# Fitting an antibody to zebrafish Maturin

The surface of zebrafish Maturin covered by this antibody Fv spans several strands, their connecting loops and neighbouring helices. It mixes acidic side chains with hydrophobic patches and exposed backbone.

Target sequence: MEFKELVDAAEKWCTGNPFDLIFAEDVDERRLDFYAEPGISFYVLCPDNLTGGTDNFHVWSESEDCLPFLQLAQDYISSCGKKTLLEVLDKVFRSFRPLLGLPDIDDDTFDQYHADVEEEPEPDHQQMGVSQQ

Starting antibody: VH: EVQLVQSGAEVKKPGESLKISCKGSGYSFTRVFIGWVRQMPGKGLEWMGIIFMANSQTRYSPSFQGQVTISADKSITTAYLQWSSLKASDTAMYYCARVQYPGNDFIADLWGQGTLVTVSS VL: DIVMTQTPLSSPVTLGQPASISCRSSQSLQSVFGTNFLSWLQQRPGQPPRLLIYEASKRYSGVPDRFSGSGAGTDFTLKISRVEAEDVGVYYCMQDFKFLRTFGGGTKVEIK

Folding the sequences together gives this model.
């Protein structure tokens, strides 16, 4: 999958996300950076060959407080089967929902929300309108 | 040396445009936000807005929304603050600040030297 | 906006004596991580602001140990254990909880 397609998917996902979120791509590193208030940050490395190679998404954070909350996404990445960026992002933000004041949801409910990886998440708070100024 | 260097002082008339700059130098600017801060003469600090250098995504404090434009050129690690039509009330010192994560704090750890903007008839 | 209220407005201090500055926020700055997103800045006369304290109590690199921060939630304190001549200036608390920061009104520390 071309990096531009991954960037477009991330942008669509962020549009459906009600958090006050900053997202940016780094084309040279094939890296997607995500920042949310308060003090939430992580990044996703997107390998060149997601369909036929041994490479996979890598999710990490330079924030030590954020690292434990990446475990669900890291487990998904390590599991068998097809990996998608949208599911990586959903796993990360499922872990951060309590920090953002959103109700926690169980695995079965979460899986139903994201059975089609193109569907928007169903958070409790209002989606932000247009992007930041 | 890691530093933010701002453009020099400006003396302008009301109605003129102005673009001031904040250039970063040193390493580790790839994941950097730049904030702009106003200090009116004899007054405290006011956060104007913030920009992510990687993609120019910006946020403005409500009182500055529509009053200024914050922009960036990541290829030269430079952020800009811009007015299309200056007012006398824009007379102030303007600082830029680097925001990045050491630890869990989204902290403003490096500050430019300031740019004095004077707007008078 | 998160409103930051800072007291006192002015703190004249005898050289070598302590100073204490209070800052209150209109909402908690403490995350579920337990981190308090509060910074203290120093602005010496004619100089840009300088970071002193972050996360309420952590001294930034190069900041003397006579500066200490404490507090949690909505109530924070900056202390200078022994004021020196170089400590003259205005001190600001600033919340780092939001991308868009807000500052306290400032406290002028001066030698009497």
């Amino acid at each position: 999958m071309e990096f531009k397609e991954l960037v477009d998917a991330a942008e669509k996902w962020c549009t459906g996300n009600p958090f006050d979120l900053i997202f940016a791509e780094d084309v040279d590193e094939r890296r997607l950076d995500f920042y949310a208030e308060p003090g939430i940050s992580f990044y996703v490395l997107c390998p060149d060959n997601l369909t036929g190679g041994t490479d996979n998404f890598h999710v990490w954070s330079e924030s030590e407080d954020c690292l434990p909350f990446l475990q669900l996404a890291q487990d998904y990445i390590s599991s068998c089967g097809k990996k998608t960026l949208l599911e990586v992002l959903d796993k990360v933000f499922r872990s951060f929902r309590p920090l953002l004041g959103l109700p926690d949801i169980d695995d079965d409910t979460f899986d139903q929300y994201h059975a089609d990886v193109e569907e928007e998440p169903e958070p409790d708070h209002q989606q932000m309108g247009v992007s930041q100024q | 040396e890691v530093q933010l260097v701002q453009s020099g002082a400006e003396v302008k008339k009301p109605g003129e445009s102005l673009k001031i700059s904040c250039k970063g130098s040193g390493y580790s600017f790839t994941r950097v936000f730049i904030g702009w801060v106003r200090q009116m003469p004899g007054k405290g600090l006011e956060w104007m807005g913030i920009i992510f250098m990687a993609n120019s995504q910006t946020r403005y404090s409500p009182s500055f929304q529509g009053q200024v434009t914050i922009s960036a050129d990541k290829s030269i690690t430079t952020a800009y603050l811009q007015w299309s039509s200056l007012k006398a009330s824009d007379t102030a010192m303007y600082y830029c600040a680097r925001v990045q994560y050491p630890g869990n704090d989204f902290i403003a750890d490096l500050w430019g030297q300031g740019t004095l903007v004077t707007v008078s008839s | 906006d998160i409103v930051m209220t800072q007291t006192p407005l002015s703190s004249p201090v005898t050289l070598g004596q302590p100073a204490s500055i209070s800052c209150r926020s209109s909402q908690s700055l403490q995350s579920v991580f337990g981190t308090n997103f509060l910074s203290w800045l120093q602005q010496r006369p004619g100089q840009p602001p300088r970071l002193l304290i972050y996360e309420a109590s952590k001294r930034y690199s190069g900041v003397p140990d006579r500066f200490s921060g404490s507090g949690a939630g909505t109530d924070f304190t900056l202390k200078i254990s022994r004021v020196e001549a170089e400590d003259v200036g205005v001190y600001y608390c600033m919340q780092d909880f939001k991308f868009l920061r807000t500052f306290g009104g400032g406290t002028k520390v001066e030698i009497k």

Residues are numbered sequentially along each chain. All structures and outcomes here are computed rather than measured, so real binding may differ. Each step mutates the parent sequence, meaning the best design so far, and only a predicted improvement replaces it.

## The central strands and their flanks

Which is predicted to bind more tightly, the heavy-chain Tyr101→Ala / light-chain Val32→Leu variant or the parent sequence? The parent sequence. Ala101 still touches target Tyr35 but loses the tyrosine's contact with Ser41, and heavy-chain Asn104 loses hydrogen bonds to target Ser63 and Asp65. Leu32 meets target Leu99 as valine does. This suggests the alanine is responsible, although the mutations are not tested separately.

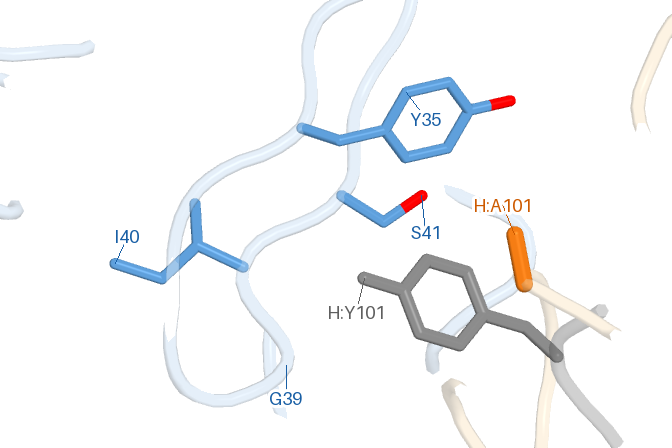
Heavy-chain Tyr101→Ala, with the old side chain gray, the new one orange, and target Tyr35, Gly39, Ile40 and Ser41 blue. The close-ups each come from a single predicted structure, whose polar contacts are dashed; the text counts only contacts that most of the models share.

Is the antibody expected to bind worse after light-chain Phe99→Val? Yes, worse. The phenylalanine lies against target Ile22, Tyr35, Ala36 and Glu37. Valine keeps its backbone hydrogen bond to Glu37 but loses Ile22 and Ala36, and the antibody shifts. It is probably too small to span this patch.

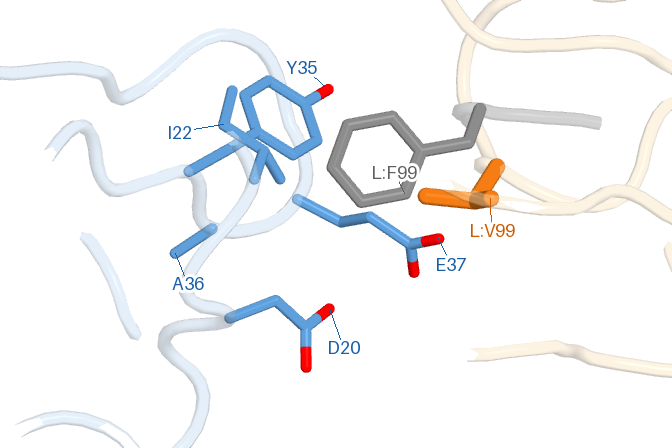
Light-chain Phe99→Val beside target Ile22, Tyr35, Ala36 and Glu37.

Would heavy-chain Gln57→Asn give a better predicted binder? No, an equivalent one, so the parent sequence stays. The shorter amide still touches target Ile22 but gives up a hydrogen bond to the Phe23 backbone, which appears dispensable here.

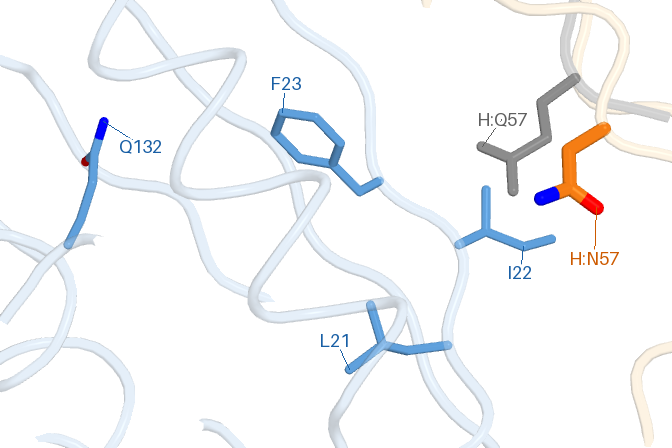
Heavy-chain Gln57→Asn near target Leu21, Ile22 and Phe23.

Is heavy-chain Phe33→Leu / light-chain Phe33→Leu an improvement or a regression in modelled binding? A regression. The heavy-chain ring rests on target Ile22 and Tyr35, whereas leucine finds no lasting contact. The light-chain leucine keeps target Asp65 and Phe69 but loses Cys66 and Leu99. Both sites stay hydrophobic, so lost reach at either could explain the result.

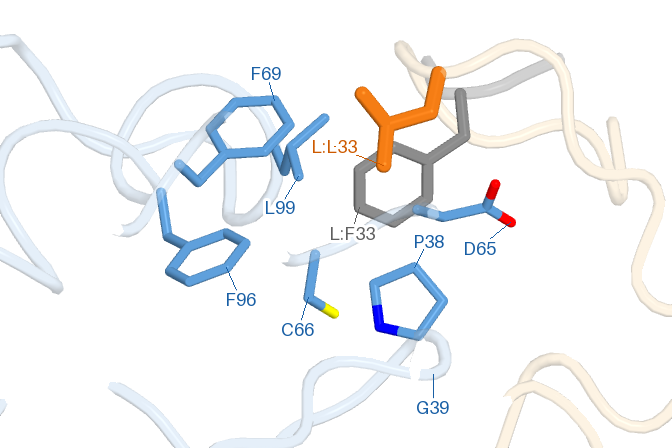
Light-chain Phe33→Leu among target Asp65, Cys66, Phe69, Phe96 and Leu99.

Between the light-chain Phe97→Tyr variant and the parent sequence, which has the tighter computed binding? Neither; they look equivalent, and the mutation is set aside. Either ring sits against target Pro38, a common pairing of aromatic and proline, and the hydroxyl brings no evident benefit.

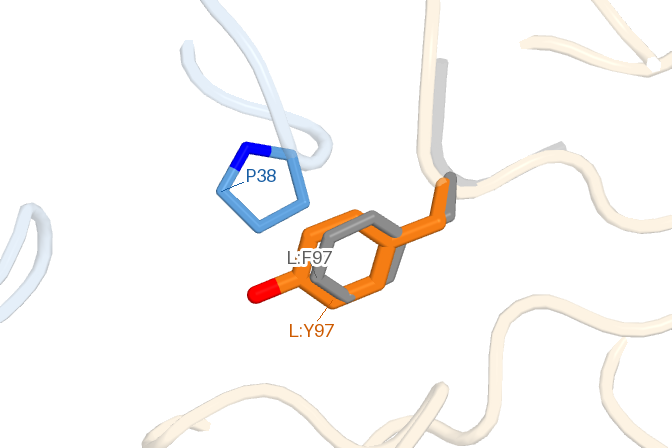
Light-chain Phe97→Tyr beside target Pro38.

## The acidic patches and the strand edge

Does heavy-chain Arg59→Ile / light-chain Phe97→Ile weaken predicted binding? Yes, it does. Arg59 forms a salt bridge with target Asp20, hydrogen-bonds to the Leu21 backbone and leans on Ile22. Isoleucine preserves only the Ile22 contact, while light-chain Ile97 still touches target Pro38. The missing polar interactions are a plausible cause, but this step cannot separate the mutations.

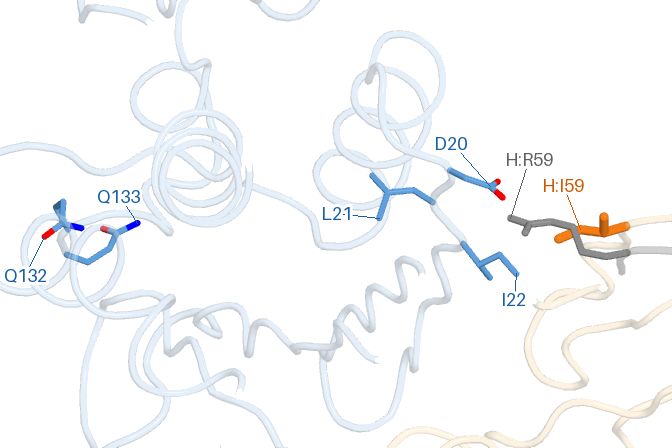
Heavy-chain Arg59→Ile near target Asp20, Leu21 and Ile22.

Would ordering heavy-chain Arg31→Lys be expected to yield a better binder? No, probably a worse one. Lysine retains the salt bridges to target Asp26, Glu29 and Asp33, and likewise sits near the target's own positively charged Arg31. Arginine's broader charged group may fit this cluster better, but the contacts at this position do not clearly explain a difference.

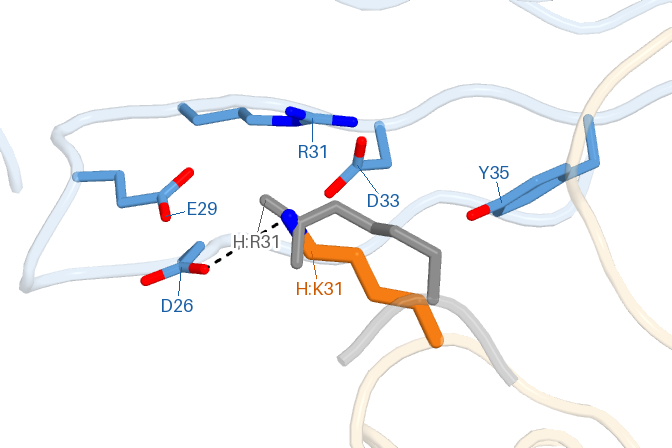
Heavy-chain Arg31→Lys among target Asp26, Glu29, Arg31 and Asp33.

In predicted binding, is heavy-chain Arg31→Ser an improvement or a regression? A large regression. The antibody can no longer be placed reliably on Maturin, so its new contacts are unknown. Short, neutral serine cannot form arginine's salt bridges, which suggests that charge pairing here anchors the complex.

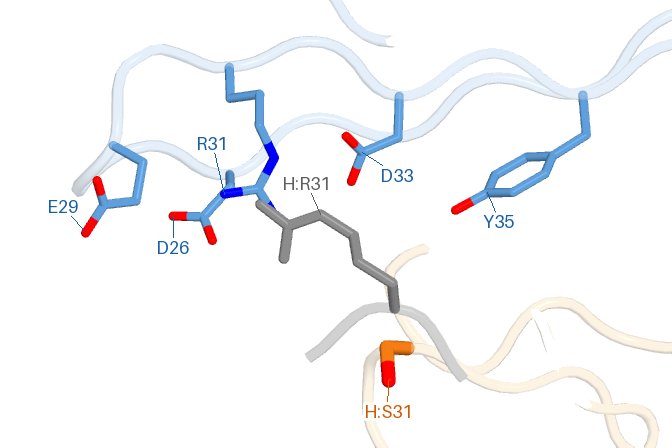
Heavy-chain Arg31→Ser with target Asp26, Glu29, Arg31 and Asp33.

Which is modelled to bind more tightly, heavy-chain Gln57→Trp / light-chain Phe37→Asn or the parent sequence? The parent sequence, by far. There, Gln57 meets target Ile22 and the Phe23 backbone, while light-chain Phe37 covers target Pro38 and Gly39. The variant has no trustworthy bound arrangement. Added bulk at one site, a lost ring at the other, or both could be responsible.

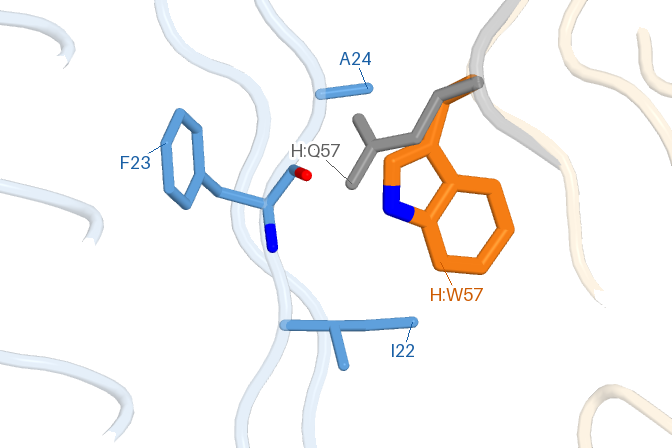
Heavy-chain Gln57→Trp near target Ile22, Phe23 and Ala24, with the old binder laid onto the new pose.

Is predicted binding worse after heavy-chain Arg59→His? Yes, it is worse. Histidine keeps target Ile22 and picks up Gln132, but loses the bonds to Asp20 and Leu21. The antibody shifts, and heavy-chain Phe33 and Phe52 leave target Ile22. Shorter and mostly neutral, histidine seems to lack the reach and charge that suit this site.

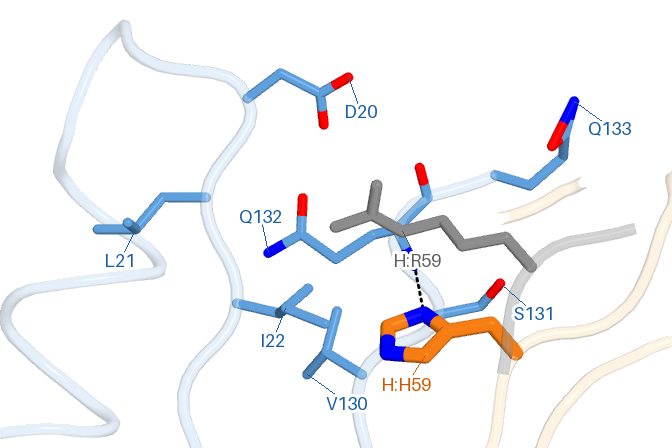
Heavy-chain Arg59→His with target Asp20, Leu21, Ile22 and Gln132.

Would heavy-chain Gln57→Tyr / Arg59→Val deliver a better predicted binder? No, a far worse one. Its position on the target is too uncertain for contacts to be read. Valine cannot replace the salt bridge to target Asp20, consistent with the other Arg59 replacements, but this step leaves the tyrosine's share unknown.

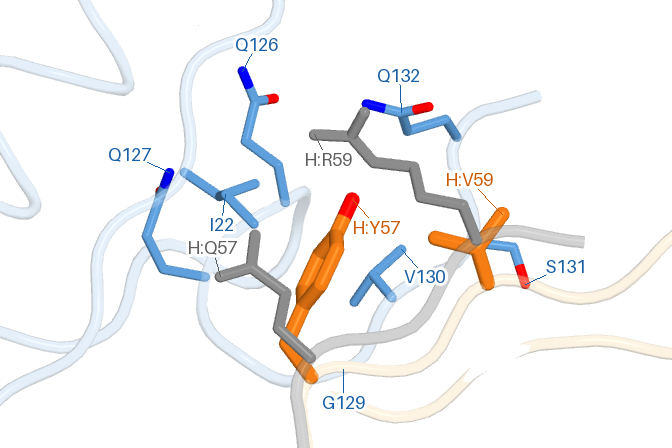
Heavy-chain Gln57→Tyr / Arg59→Val with target Ile22, Gln126, Gln127 and Gly129 through Gln132.

Is heavy-chain Phe52→Leu / Gln57→Tyr an improvement or a regression in computed binding? A slight improvement, and both mutations enter the parent sequence. Leu52 keeps target Tyr35 but loses Ile22 and Ala24. Tyr57 touches target Ile22 without glutamine's hydrogen bond to the Phe23 backbone. These thinner contacts do not explain the gain.

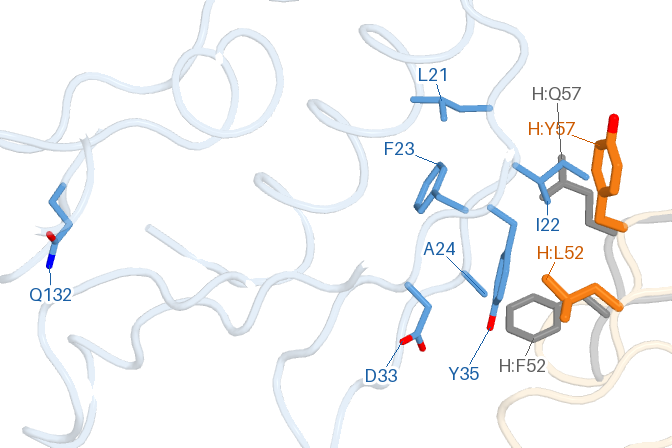
Heavy-chain Phe52→Leu / Gln57→Tyr near target Ile22, Phe23, Ala24 and Tyr35.

## The Pro38 loop and neighbouring strands

Which has the tighter predicted binding, light-chain Phe37→Ile / Phe97→Val or the new parent sequence? The parent sequence. Both of its rings touch target Pro38, and Phe37 also reaches Gly39. Ile37 makes no consistent contact, and Val97 only grazes target Glu37 and Pro38. The smaller, branched side chains apparently leave this loop poorly covered, though their separate costs are unknown.

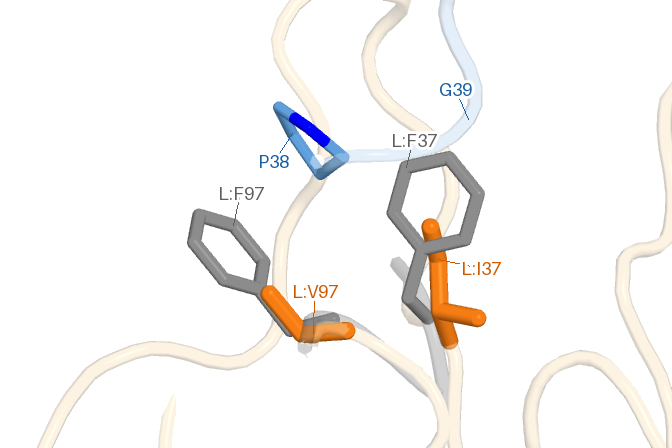
Light-chain Phe37→Ile / Phe97→Val beside target Pro38 and Gly39.

Is the antibody expected to bind worse with heavy-chain Asn55→Gln / Tyr101→Ile? Yes, worse. Gln55 trades a hydrogen bond to the target's Phe23 backbone for one to Glu25. Position 101 moves from target Gly39 and Ser41 to Tyr35 and Ser63. New backbone hydrogen bonds appear nearby, but heavy-chain Arg31 loses its salt bridge to target Asp33. The losses may outweigh the gains, and neither mutation can be blamed alone.

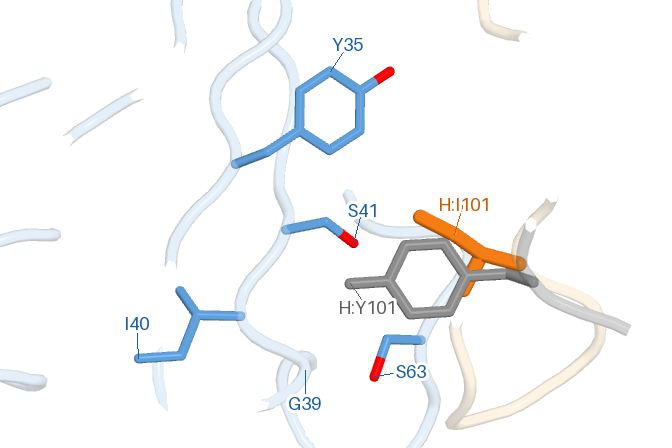
Heavy-chain Tyr101→Ile among target Tyr35, Gly39, Ser41 and Ser63.

Would ordering heavy-chain Tyr57→Gln give a better predicted binder? Yes, a better one, which becomes the parent sequence. Glutamine keeps target Ile22 and restores the hydrogen bond to the Phe23 backbone. Since asparagine does about as well without that bond in the starting antibody, a slim polar side chain may matter more than the bond itself. Only heavy-chain Phe52→Leu now differs from the start, which isolates it as a predicted benefit.

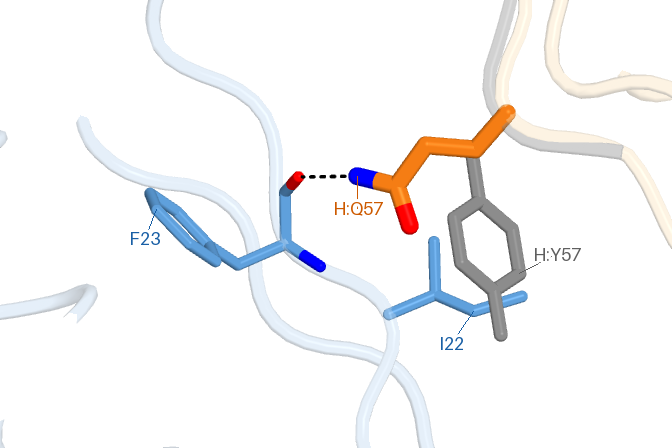
Heavy-chain Tyr57→Gln beside target Ile22 and Phe23.

## The loops and flanking helices

For modelled binding, is heavy-chain Tyr101→Leu / Pro102→Arg an improvement or a regression? An improvement, and both mutations are carried forward. Position 101 leaves target Tyr35 and Ser41 for Glu62 and Ser63, and heavy-chain Asn104 settles against target Asp65. Pro102 only brushes target Glu62, and Arg102 has no stable partner. Replacing proline may let the antibody loop rearrange, and positive charge may suit the acidic surroundings, but the credit belongs to the pair.

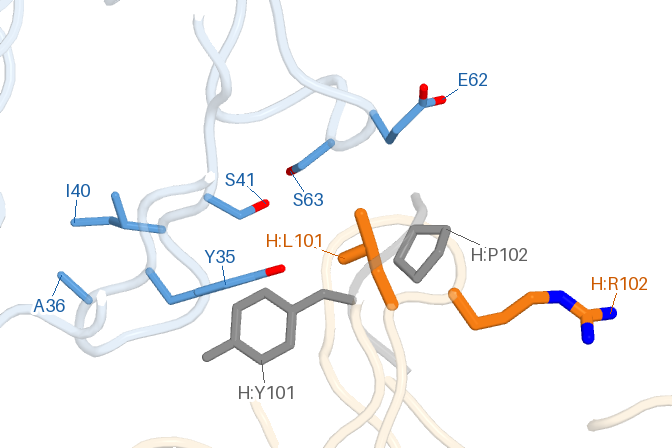
Heavy-chain Tyr101→Leu / Pro102→Arg near target Tyr35, Ser41, Glu62 and Ser63.

Which is predicted to bind more tightly, this parent sequence or its light-chain Phe97→Tyr variant? Neither; they are on par, and phenylalanine stays. Both rings again rest on target Pro38, suggesting that the hydroxyl matters little in either background.

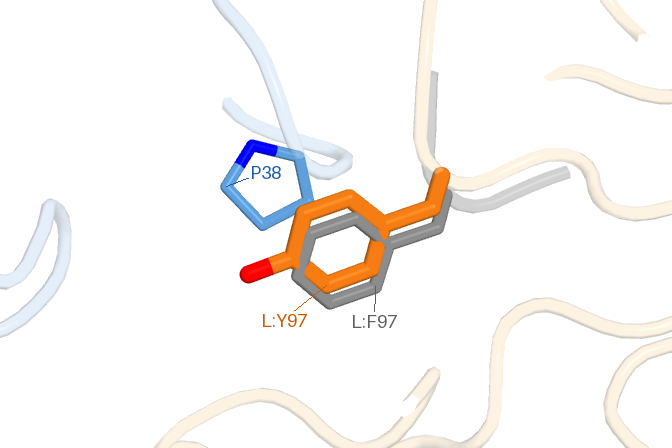
Light-chain Phe97→Tyr with target Pro38.

Is computed binding worse after heavy-chain Arg31→Asp / light-chain Phe33→Val? Yes, it is worse. Aspartate gives up the salt bridges to the acidic cluster and sits near the like charge of target Asp33. However, it pairs with target Arg31 and hydrogen-bonds to Tyr35, perhaps explaining why it fares less badly than serine. Light-chain Val33 keeps target Asp65 and Phe69 but loses Ile40, Phe96 and Leu99. Either mutation could account for the decline.

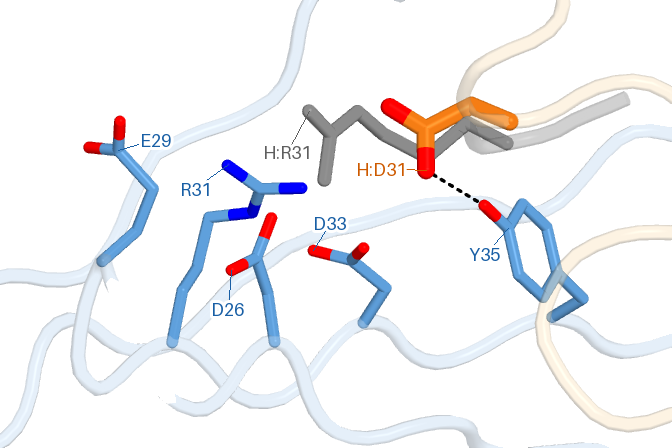
Heavy-chain Arg31→Asp among target Asp26, Glu29, Arg31, Asp33 and Tyr35.

## The whole interface

The best design carries heavy-chain Phe52→Leu / Tyr101→Leu / Pro102→Arg with an unchanged light chain. It is predicted to bind far better than the starting antibody, and its interface is modelled with confidence.

Final antibody: VH: EVQLVQSGAEVKKPGESLKISCKGSGYSFTRVFIGWVRQMPGKGLEWMGIILMANSQTRYSPSFQGQVTISADKSITTAYLQWSSLKASDTAMYYCARVQLRGNDFIADLWGQGTLVTVSS VL: DIVMTQTPLSSPVTLGQPASISCRSSQSLQSVFGTNFLSWLQQRPGQPPRLLIYEASKRYSGVPDRFSGSGAGTDFTLKISRVEAEDVGVYYCMQDFKFLRTFGGGTKVEIK

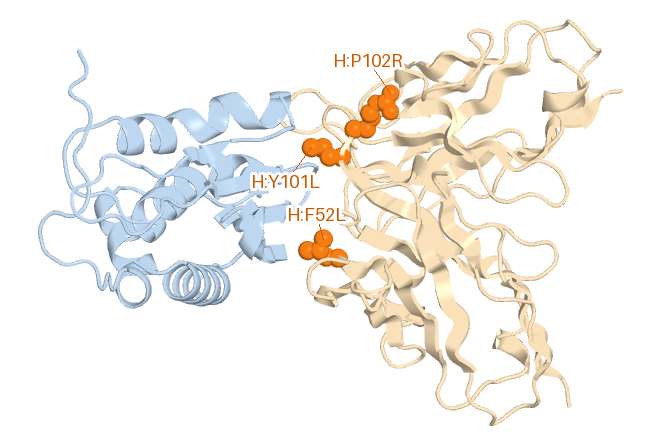
The final complex, with Maturin pale blue, the antibody pale orange, and the side chains changed by heavy-chain Phe52→Leu / Tyr101→Leu / Pro102→Arg as orange spheres.

The predictions favor long, positively charged side chains facing Maturin's acidic patches: heavy-chain Arg31 against target Asp26, Glu29 and Asp33, and heavy-chain Arg59 against target Asp20. Even lysine is probably a poorer fit at heavy-chain position 31.

They also favor aromatic cover for the hydrophobic surface, most directly light-chain Phe99 over target Ile22 and Tyr35. Paired mutations support keeping heavy-chain Phe33 on that same patch and light-chain Phe33 against target Phe69 and Leu99. They likewise support rings at light-chain positions 37 and 97 around target Pro38, with phenylalanine or tyrosine serving equally at 97.

Rings are not preferred everywhere. On the heavy chain, the predictions favor leucine at 52, a slim amide at 57, and Leu101 together with Arg102, in a loop whose Asn104 hydrogen-bonds to target Ser63, Glu64 and Asp65. They argue against removing the positive charge at heavy-chain 31 or 59, placing a bulky ring at heavy-chain 57, and shrinking the light-chain aromatics that cover the target.